The target is an endonuclease/exonuclease/phosphatase family protein from Bacteroides, and the sequence shown may be only one domain of it.

Target sequence: MKNGDFGLSETPDSIGKKGWDAACERIVTWAVLKDKVSGREIAAFNTHFDHVGKVARRESAVLILEKIKQMAGDLPVIVIGDFNGTVDSEPVTVLTEGGMKNACVTAKVAYGPTWSFHDFGRIPVEKRRLIDFIFIKGAVEVERYRTIDDKPDNGYLSDHVPVMAILKL

The site combines helix, strand and loop residues. Its middle is largely nonpolar, with Val87, Cys104, Val105, Val109, Ala110 and Tyr145, while charged residues such as Asp88, Lys101, Lys108, Glu126 and Arg129 lie among and around them.

The binder is a nanobody, a single antibody domain that reaches its target mainly through three loops, CDR1 to CDR3. Both chains are numbered sequentially from their first residue.

Starting binder sequence: EVQLVESGGGLVQAGGSLRLFCAASGFTISDEVFAWLRQAPGKRREWVALISRSGLPLYADSVKDRFTISRDNAKNTVSLQMNSLKPEDTAIYFCARYDFGNFDLWGQGTQVTVSS

Co-folded model of the target and the binder:
């Protein structure tokens, strides 16, 4: 099974470098996964874009598209993570204009709130933003999409709610 | 012939409201993704609202809580309710069908002008 990582920077092969105007060192982790039932393979990429650097977020999306071309070939692709940008932001529009589908846009059926970040509930519902996404490319469809706002009786598990997609290969 | 036609634009005072309509003909809007985009003089076109395949509305930060996108499958229309309008909202507004990061069908645009 093929896997690896790369840095979100001008020198992706050098892990641990801040890229462009980033506040943090950021990486992408990736793997080719095999569906045990169908035998079909999928390339999965997981990341967390920088929260400060606008150039870094844009260039990170560009770099991911380049890496997909190099490493995934004709395989279906999933890119998941916290992109620190809304659906209209450059990192998201770079990915979708580069041929990726946003799961929350293309799903046949969707449930849950239209936000992911709530800062442990401190942000009023009407101010909350969707900044976590699942993108797909290739021979894969989004059957269902959901943000999961279930929580313990009097607490939060995270300052984000999970996003989930059920895909058909 | 497949087309989108916008209407409802006009001149309005700051703080006022307008509703834009996008009528589709030659195809059914159900299960399609639509967006409203705008282009102010001297600026690049930007999208402001999108309604997903499943009917989820998504908004640009600049218009969130002031604009509402909706779909009426029976009338084959998409609409944009614009409240609390600001001079910065002055632009030509376009309705477009969205597919794979591309807008493959566009309306002609309708002018919205917000005076101070």
């Amino acid at each position: 099974m093929k896997n690896g990582d790369f840095g979100l920077s001008e020198t992706p092969d050098s892990i641990g470098k801040k890229g462009w105007d980033a506040a943090c060192e950021r990486i992408v982790t990736w793997a080719v996964l095999k569906d045990k039932v169908s035998g079909r393979e999928i390339a999965a990429f997981n990341t967390h874009f920088d929260h400060v650097g606008k150039v870094a977020r844009r260039e990170s999306a560009v770099l991911i598209l380049e890496k997909i071309k190099q490493m995934a070939g004709d395989l279906p692709v999933i890119v998941i993570g916290d992109f620190n940008g809304t659906v209209d932001s450059e990192p998201v529009t770079v990915l979708t204009e580069g041929g990726m589908k946003n799961a929350c846009v293309t799903a046949k059926v969707a449930y849950g709130p239209t936000w992911s970040f709530h800062d442990f509930g401190r942000i009023p519902v009407e101010k909350r933003r969707l900044i976590d996404f699942i993108f797909i490319k290739g021979a894969v469809e989004v059957e269902r999409y959901r943000t999961i706002d279930d929580k313990p009786d009097n607490g939060y598990l995270s300052d984000h709610v999970p996003v989930m997609a059920i895909l058909k290969l | 012939e497949v087309q989108l036609v916008e209407s409802g634009g006009g001149l309005v005072q700051a703080g006022g409201s307008l509703r834009l309509f996008c009528a589709a003909s030659g195809f059914t809007i159900s299960d399609e993704v639509f967006a409203w985009l705008r282009q102010a003089p001297g600026k690049r076109r930007e999208w402001v609202a999108l309604i997903s395949r499943s009917g989820l509305p998504l908004y640009a930060d600049s218009v969130k809580d002031r604009f509402t996108i909706s779909r009426d499958n029976a009338k084959n229309t998409v609409s944009l309710q614009m409240n609390s309008l600001k001079p910065e909202d002055t632009a030509i507004y376009f309705c477009a069908r969205y597919d794979f990061g591309n807008f493959d069908l566009w309306g002609q645009g309708t002018q919205v002008t917000v005076s101070s």

At the start, CDR2 supplies much of the modelled interface: Leu50, Ser52 and Arg53 meet target Val105, Ser54 meets Val109 and Ala110, Leu56 meets Thr114, and Leu58 meets Val87. In CDR3, Tyr98 contacts Thr96 and Val105, and Phe100 contacts Lys101. Framework residues add polar links, including a salt bridge from Asp61 to Arg129.

Every structure and every verdict on binding here is computed, not measured. Each trial alters the working design, meaning the best one so far, which is replaced only when a variant is predicted to bind better.

## Trial 1: position 58

Problem: The change is leucine 58 to lysine, late in CDR2. The leucine rests against target Val87. What does a positive charge do here?

Solution: The variant is predicted to bind much worse, so the working design keeps Leu58. The model gives no trustworthy placement for Lys58, so its new contacts cannot be read. A likely reason is that a charged side chain is poorly matched to nonpolar Val87.

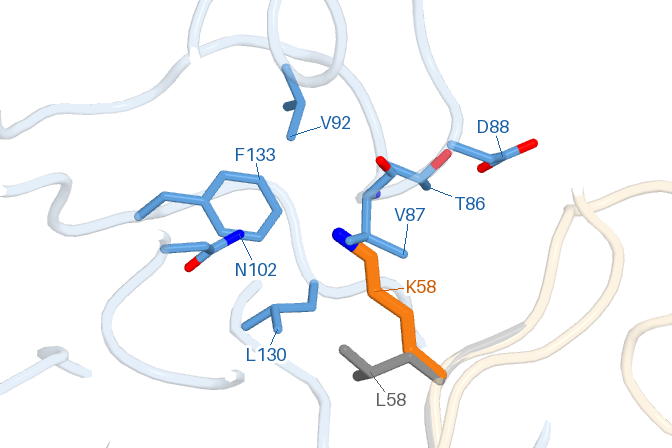
Leucine 58 to lysine, laid onto the earlier design's pose, with the old side chain gray, the new one orange and target residues including Val87, Asp88 and Leu130 blue. Throughout, dashed lines are the polar contacts of just the one model drawn; only those that persist from model to model count as bonds in the text.

## Trial 2: serine 52 to tryptophan

Problem: Serine 52, in CDR2, is a small residue touching target Val105. The change is serine 52 to tryptophan. Does a large aromatic ring improve on it?

Solution: Computed binding goes down sharply, and Ser52 stays. The predicted complex is too uncertain to show where Trp52 would sit. Size is the probable difficulty: tryptophan is far bulkier than serine, and the space beside Val105 may not admit it.

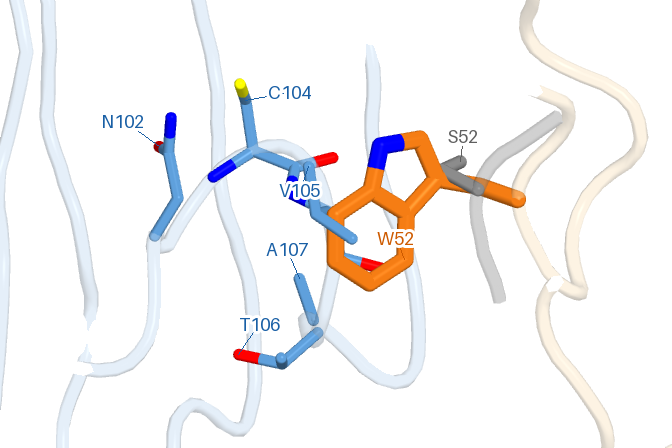
Serine 52 to tryptophan, laid onto the earlier design's pose, with target residues including Cys104, Val105 and Thr106.

## Trial 3: arginine 53 to phenylalanine

Problem: Arginine 53 of CDR2 pairs with target Val105 through a backbone-to-backbone hydrogen bond, and it also lies against Thr106 and Lys108. The change is arginine 53 to phenylalanine. Can an aromatic residue take over?

Solution: There is a large predicted loss, and the working design is unchanged. No reliable pose emerges for Phe53, so the fate of the backbone bond is unknown. Phenylalanine lacks arginine's length and polarity, which may matter beside Thr106 and Lys108.

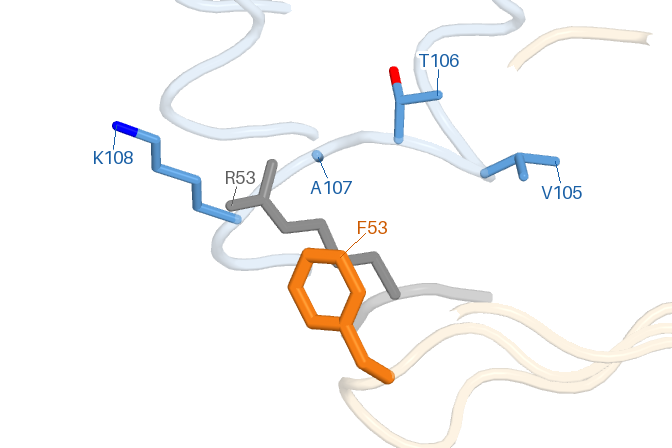
Arginine 53 to phenylalanine, laid onto the earlier design's pose, with target Val105, Thr106, Ala107 and Lys108.

## Trial 4: glycine 101 to histidine

Problem: Glycine 101, in CDR3, has no side chain and makes only slight contact with target Thr96 and Glu97. The change is glycine 101 to histidine. What might a ring add?

Solution: The variant is expected to be a much stronger binder, and with His101 it becomes the working design. His101 hydrogen-bonds to the backbone of Thr96 and Met100 and lies against Gly99, Met100 and Lys101. Elsewhere, Arg53 gains a hydrogen bond to the backbone of Thr106, and Phe100 now touches Val105. The gain probably reflects a polar ring filling a place where glycine offered almost nothing.

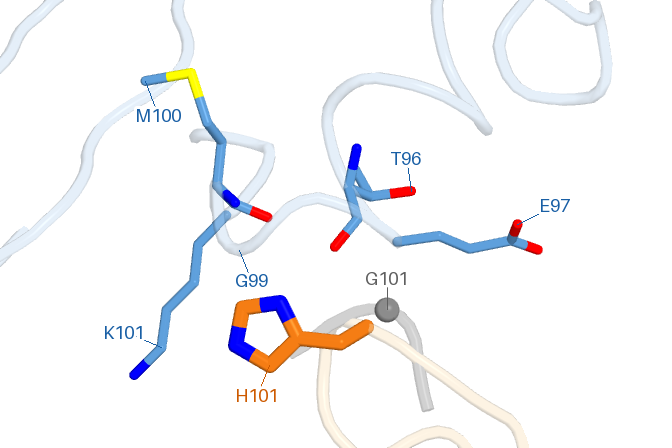
Glycine 101 to histidine, with target Thr96, Glu97, Gly99, Met100 and Lys101.

## Trial 5: histidine 101 to methionine

Problem: Now the change is histidine 101 to methionine. The histidine holds the backbone of target Thr96 and Met100 and covers Gly99, Met100 and Lys101. Is a side chain of fair size enough, whatever its chemistry?

Solution: Apparently not: computed binding falls a long way, and His101 remains. The model cannot place Met101 with any confidence. Methionine is nonpolar and cannot replace histidine's hydrogen bonds, which plausibly explains the loss.

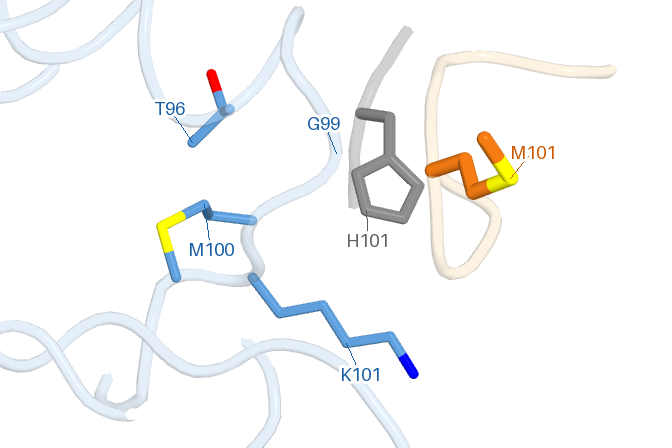
Histidine 101 to methionine, with target Thr96, Gly99, Met100 and Lys101.

## Trial 6: serine 52 to glutamine

Problem: Position 52 returns, with serine still against target Val105. The change is serine 52 to glutamine, which stays polar but is longer. Is polarity what counts?

Solution: The prediction is much weaker binding, so the working design keeps Ser52. The contacts of Gln52 cannot be assigned from so unsure a model. Since glutamine is polar like serine, its greater size is the likelier problem.

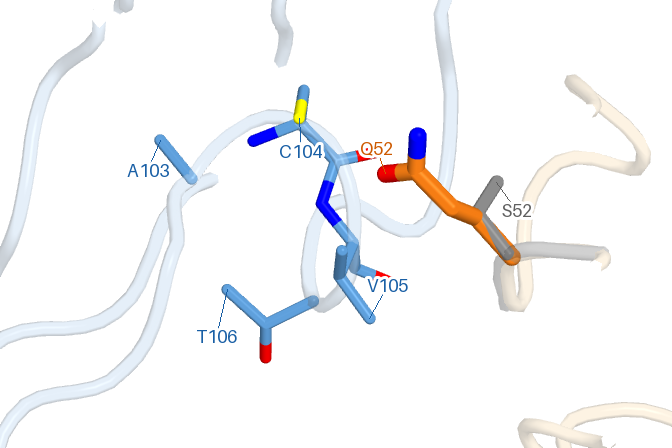
Serine 52 to glutamine, laid onto the earlier design's pose, with target Ala103, Cys104, Val105 and Thr106.

## Trial 7: serine 52 to arginine

Problem: The same serine, still touching target Val105, is altered again: serine 52 to arginine. Could a long, charged side chain find a partner further out?

Solution: No such partner can be identified, because the predicted placement is unreliable, and the variant is predicted to bind far worse. Ser52 is retained. Arginine is both large and charged, and either property could count against it next to nonpolar Val105.

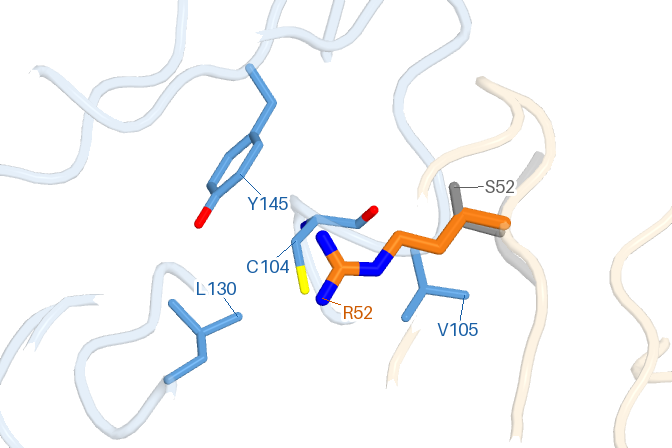
Serine 52 to arginine, laid onto the earlier design's pose, with target Cys104, Val105, Leu130 and Tyr145.

## Trial 8: proline 57 to threonine

Problem: Proline 57 in CDR2 makes only a glancing contact with target Thr114. The change is proline 57 to threonine. Does so lightly engaged a position matter?

Solution: It seems to, since there is a plain predicted loss and the working design keeps Pro57. Yet Thr57 makes the same glancing contact with Thr114, so the contacts do not explain the result.

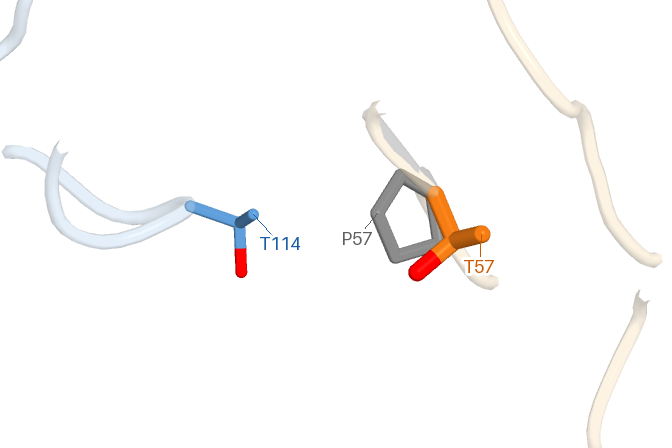
Proline 57 to threonine, with target Thr114.

## Trial 9: positions 50, 52, 54 and 100

Problem: Four changes come together: leucine 50 to methionine, serine 52 to tyrosine, serine 54 to asparagine, and phenylalanine 100 to histidine. In the working design, Leu50 and Ser52 touch target Val105, Ser54 touches Val109 and Ala110, and Phe100 covers Lys101, Val105 and Thr106. How does the set fare?

Solution: Computed binding drops heavily, and none of the four is carried forward. The model leaves all four new residues without a dependable position. Tyr52 is another large residue at a position where larger ones have fared badly, but the loss cannot be pinned on any single change.

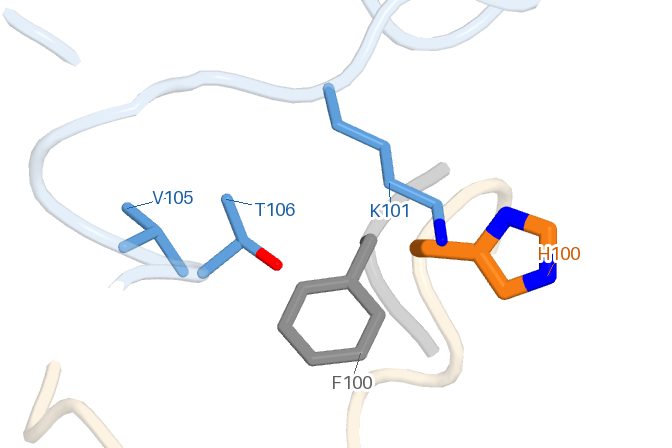
Phenylalanine 100 to histidine, one of the four changes, laid onto the earlier design's pose, with target Lys101, Val105 and Thr106.

## Trial 10: positions 52, 54, 56 and 98

Problem: The next set is serine 52 to glycine, serine 54 to arginine, leucine 56 to asparagine, and tyrosine 98 to phenylalanine. The old residues meet target Val105 (Ser52 and Tyr98), Val109 and Ala110 (Ser54), and Thr114 (Leu56). Is this exchange tolerated?

Solution: The combined variant is expected to be a far weaker binder, so all four old residues stay. Its contacts cannot be read from the uncertain model. Putting a charge at 54 and a polar group at 56 may suit the nonpolar surroundings poorly, but the trial does not separate the four effects.

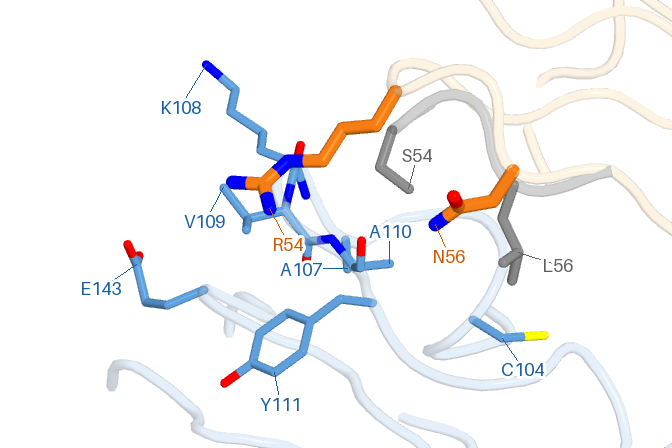
Serine 54 to arginine and leucine 56 to asparagine, laid onto the earlier design's pose, with target residues including Lys108, Val109, Ala110 and Tyr111.

## Trial 11: leucine 58 to phenylalanine

Problem: Leucine 58 still rests on target Val87. The change is leucine 58 to phenylalanine, which is also nonpolar but larger and aromatic. Does it help?

Solution: Yes, with a plain predicted gain, and Phe58 joins His101 in the working design. Phe58 reaches Val87, Cys104, Thr114 and Leu130. Nearby, Leu56 now also touches Ala110 and Tyr145, while framework Trp47 loses its contact with Val87. The larger nonpolar surface probably covers more of this patch.

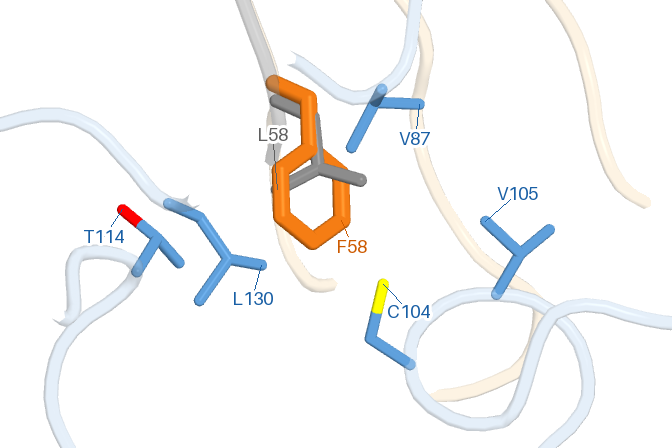
Leucine 58 to phenylalanine, with target Val87, Cys104, Val105, Thr114 and Leu130.

## Trial 12: positions 53, 54, 56 and 98

Problem: Four changes again: arginine 53 to serine, serine 54 to leucine, leucine 56 to proline, and tyrosine 98 to asparagine. Arg53 has hydrogen bonds to target Val105 and Thr106 and also touches Lys108. Ser54 meets Val109 and Ala110, Leu56 meets Ala110, Thr114 and Tyr145, and Tyr98 hydrogen-bonds to Thr96 and touches Val105. Can they be replaced together?

Solution: The set brings a large predicted loss, and the working design stands. None of the new residues has a dependable modelled position. Serine is much shorter than arginine, and asparagine lacks tyrosine's aromatic ring, so contacts may be lost at both places, but the share of each change is unknown.

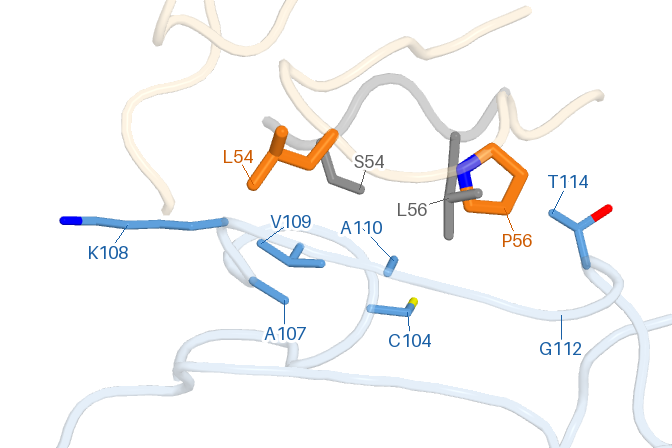
Serine 54 to leucine and leucine 56 to proline, laid onto the earlier design's pose, with target residues including Val109, Ala110, Gly112 and Thr114.

## Trial 13: leucine 56 to tryptophan

Problem: Leucine 56 touches target Ala110, Thr114 and Tyr145. The change is leucine 56 to tryptophan. Does a broader aromatic surface pay off?

Solution: Predicted binding is about the same, so Leu56 stays for now. Trp56 keeps the old contacts and adds Tyr111 and Thr147. Arg53 also touches Ala107, and Ser54 gains a backbone-to-backbone hydrogen bond with it, but Phe58 loses Thr114. The contacts alone do not show why the additions fail to raise the prediction.

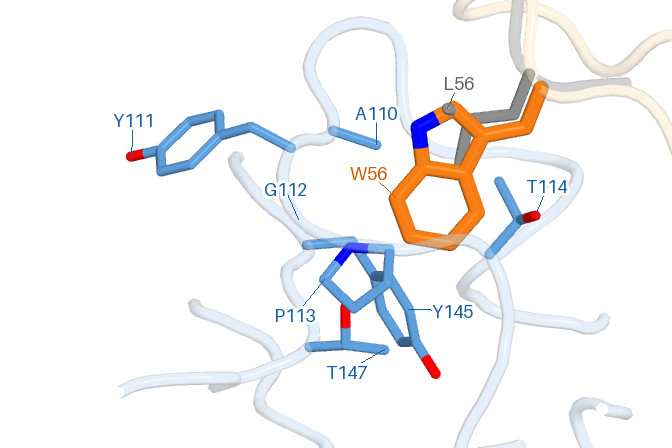
Leucine 56 to tryptophan, with target residues including Ala110, Tyr111, Thr114, Tyr145 and Thr147.

## Trial 14: serine 52 to alanine

Problem: Serine 52 touches target Val105. The change is serine 52 to alanine, which removes the hydroxyl but keeps the residue small. Is the hydroxyl needed?

Solution: Seemingly not, as computed binding is essentially level, and the working design keeps Ser52. Ala52 makes the same contact with Val105. The likely reason is that both side chains are small enough for the space.

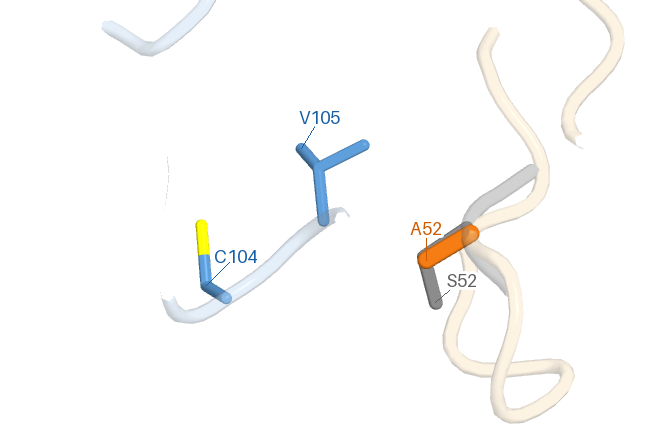
Serine 52 to alanine, with target Cys104 and Val105.

## Trial 15: positions 52, 56, 98 and 100

Problem: The changes are serine 52 to alanine, leucine 56 to tryptophan, tyrosine 98 to phenylalanine, and phenylalanine 100 to aspartate. Ser52 touches target Val105; Leu56 touches Ala110, Thr114 and Tyr145; Tyr98 hydrogen-bonds to Thr96 and touches Val105; Phe100 covers Lys101, Val105 and Thr106. What does the combination do?

Solution: This variant is predicted to bind better, by a plain margin, and all four changes enter the working design. Ala52 and Phe98 keep Val105, though the bond to Thr96 goes. Trp56 spreads over Ala110, Tyr111, Gly112, Pro113, Thr114 and Tyr145. Asp100 touches Lys101 and hydrogen-bonds to Thr106, and Ser54 gains a backbone-to-backbone bond with Ala107, while Phe58 loses Thr114. An acidic residue beside Lys101 is a sensible charge match. Still, the first two changes were neutral alone and the other two were never tried alone, so the source of the gain is open.

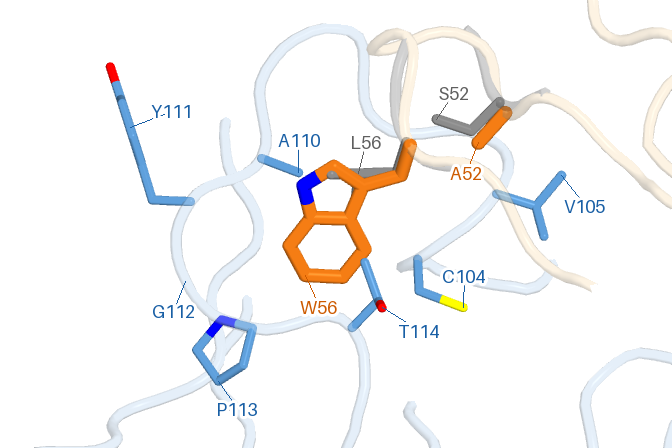
Leucine 56 to tryptophan and serine 52 to alanine, two of the four changes, with target residues including Val105, Ala110, Tyr111, Pro113 and Thr114.

## Trial 16: positions 54, 57, 101 and 103

Problem: The set is serine 54 to alanine, proline 57 to alanine, histidine 101 to asparagine, and phenylalanine 103 to proline. Ser54 bonds to target Ala107 through its backbone and touches Val109 and Ala110. Pro57 grazes Thr114, His101 holds the backbone of Thr96 and Met100 and covers Gly99, Met100 and Lys101, and Phe103 has no lasting target contact. Does the interface survive?

Solution: The variant is expected to be a much weaker binder, and the working design is unchanged. Ala54 keeps Val109 and Ala110 but loses the bond to Ala107, and Ala57 loses its light contact. Asn101 touches Thr96 and Gly99 and hydrogen-bonds to the backbone of Gly99, but no longer reaches Met100 or Lys101. Pro103 still makes no contact. Asp100 gains a salt bridge with Lys101, while contacts from Trp56 to Gly112, Asp65 to Glu126 and Phe98 to Val105 disappear. Asparagine's smaller side chain may account for part of the loss, but the four effects are not separated.

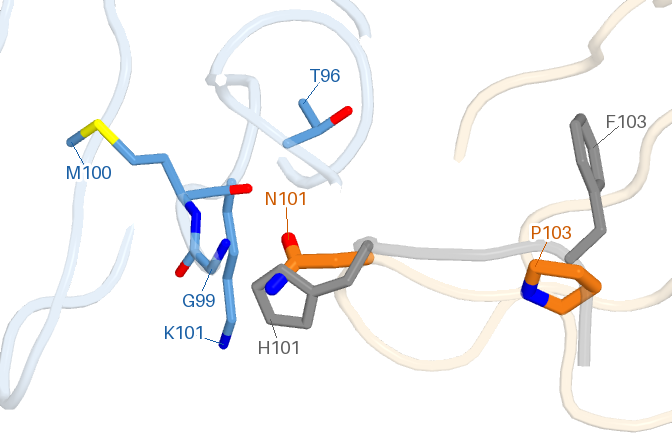
Histidine 101 to asparagine and phenylalanine 103 to proline, with target Thr96, Gly99, Met100 and Lys101.

## The overall best

The best design is the one from trial 15. It carries Ala52, Trp56, Phe58, Phe98, Asp100 and His101, and is predicted to bind far better than the start.

Final binder sequence: EVQLVESGGGLVQAGGSLRLFCAASGFTISDEVFAWLRQAPGKRREWVALIARSGWPFYADSVKDRFTISRDNAKNTVSLQMNSLKPEDTAIYFCARFDDHNFDLWGQGTQVTVSS

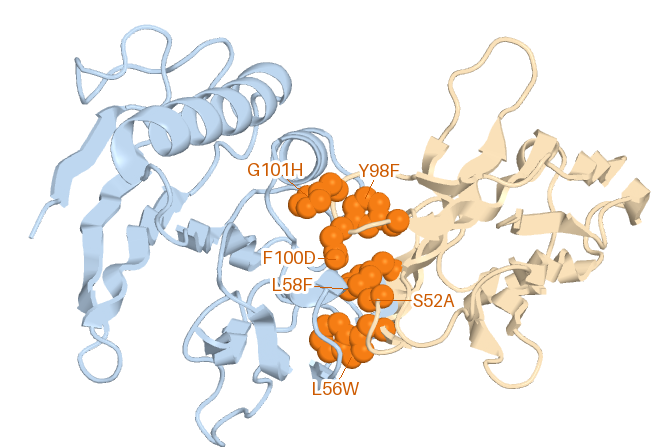
The whole final complex, with the target pale blue, the binder pale orange and the side chains that differ from the start shown as orange spheres.

## What this target wants from a binder

The predictions favor a CDR2 that lies closely over the nonpolar middle of the site. Position 52, against Val105, needs a small side chain: serine and alanine are predicted to be equivalent, while tryptophan, glutamine and arginine each bring a large loss. Position 58 favors a nonpolar residue, with phenylalanine ahead of leucine and lysine much worse. Position 56 accepts leucine or tryptophan; the latter touches more of the target but is predicted to be neutral alone.

Arginine is the best choice tried at 53, where phenylalanine does badly. Proline is worth keeping at 57, though the contacts do not say why. Serine at 54 has not been bettered, but its replacements were tried only within sets.

In CDR3, position 101 gives the clearest lesson. Histidine, with its hydrogen bonds to the backbone of Thr96 and Met100, is strongly favored over glycine and methionine; asparagine appears only in a losing set. Phenylalanine at 98 and aspartate at 100 belong to the best design, but their separate worth is untested.

The main things to avoid are bulk at 52, charge at 58 and loss of the histidine at 101. It is also unwise to judge a design by one added contact: trial 16 gains a salt bridge and is still predicted to bind much worse.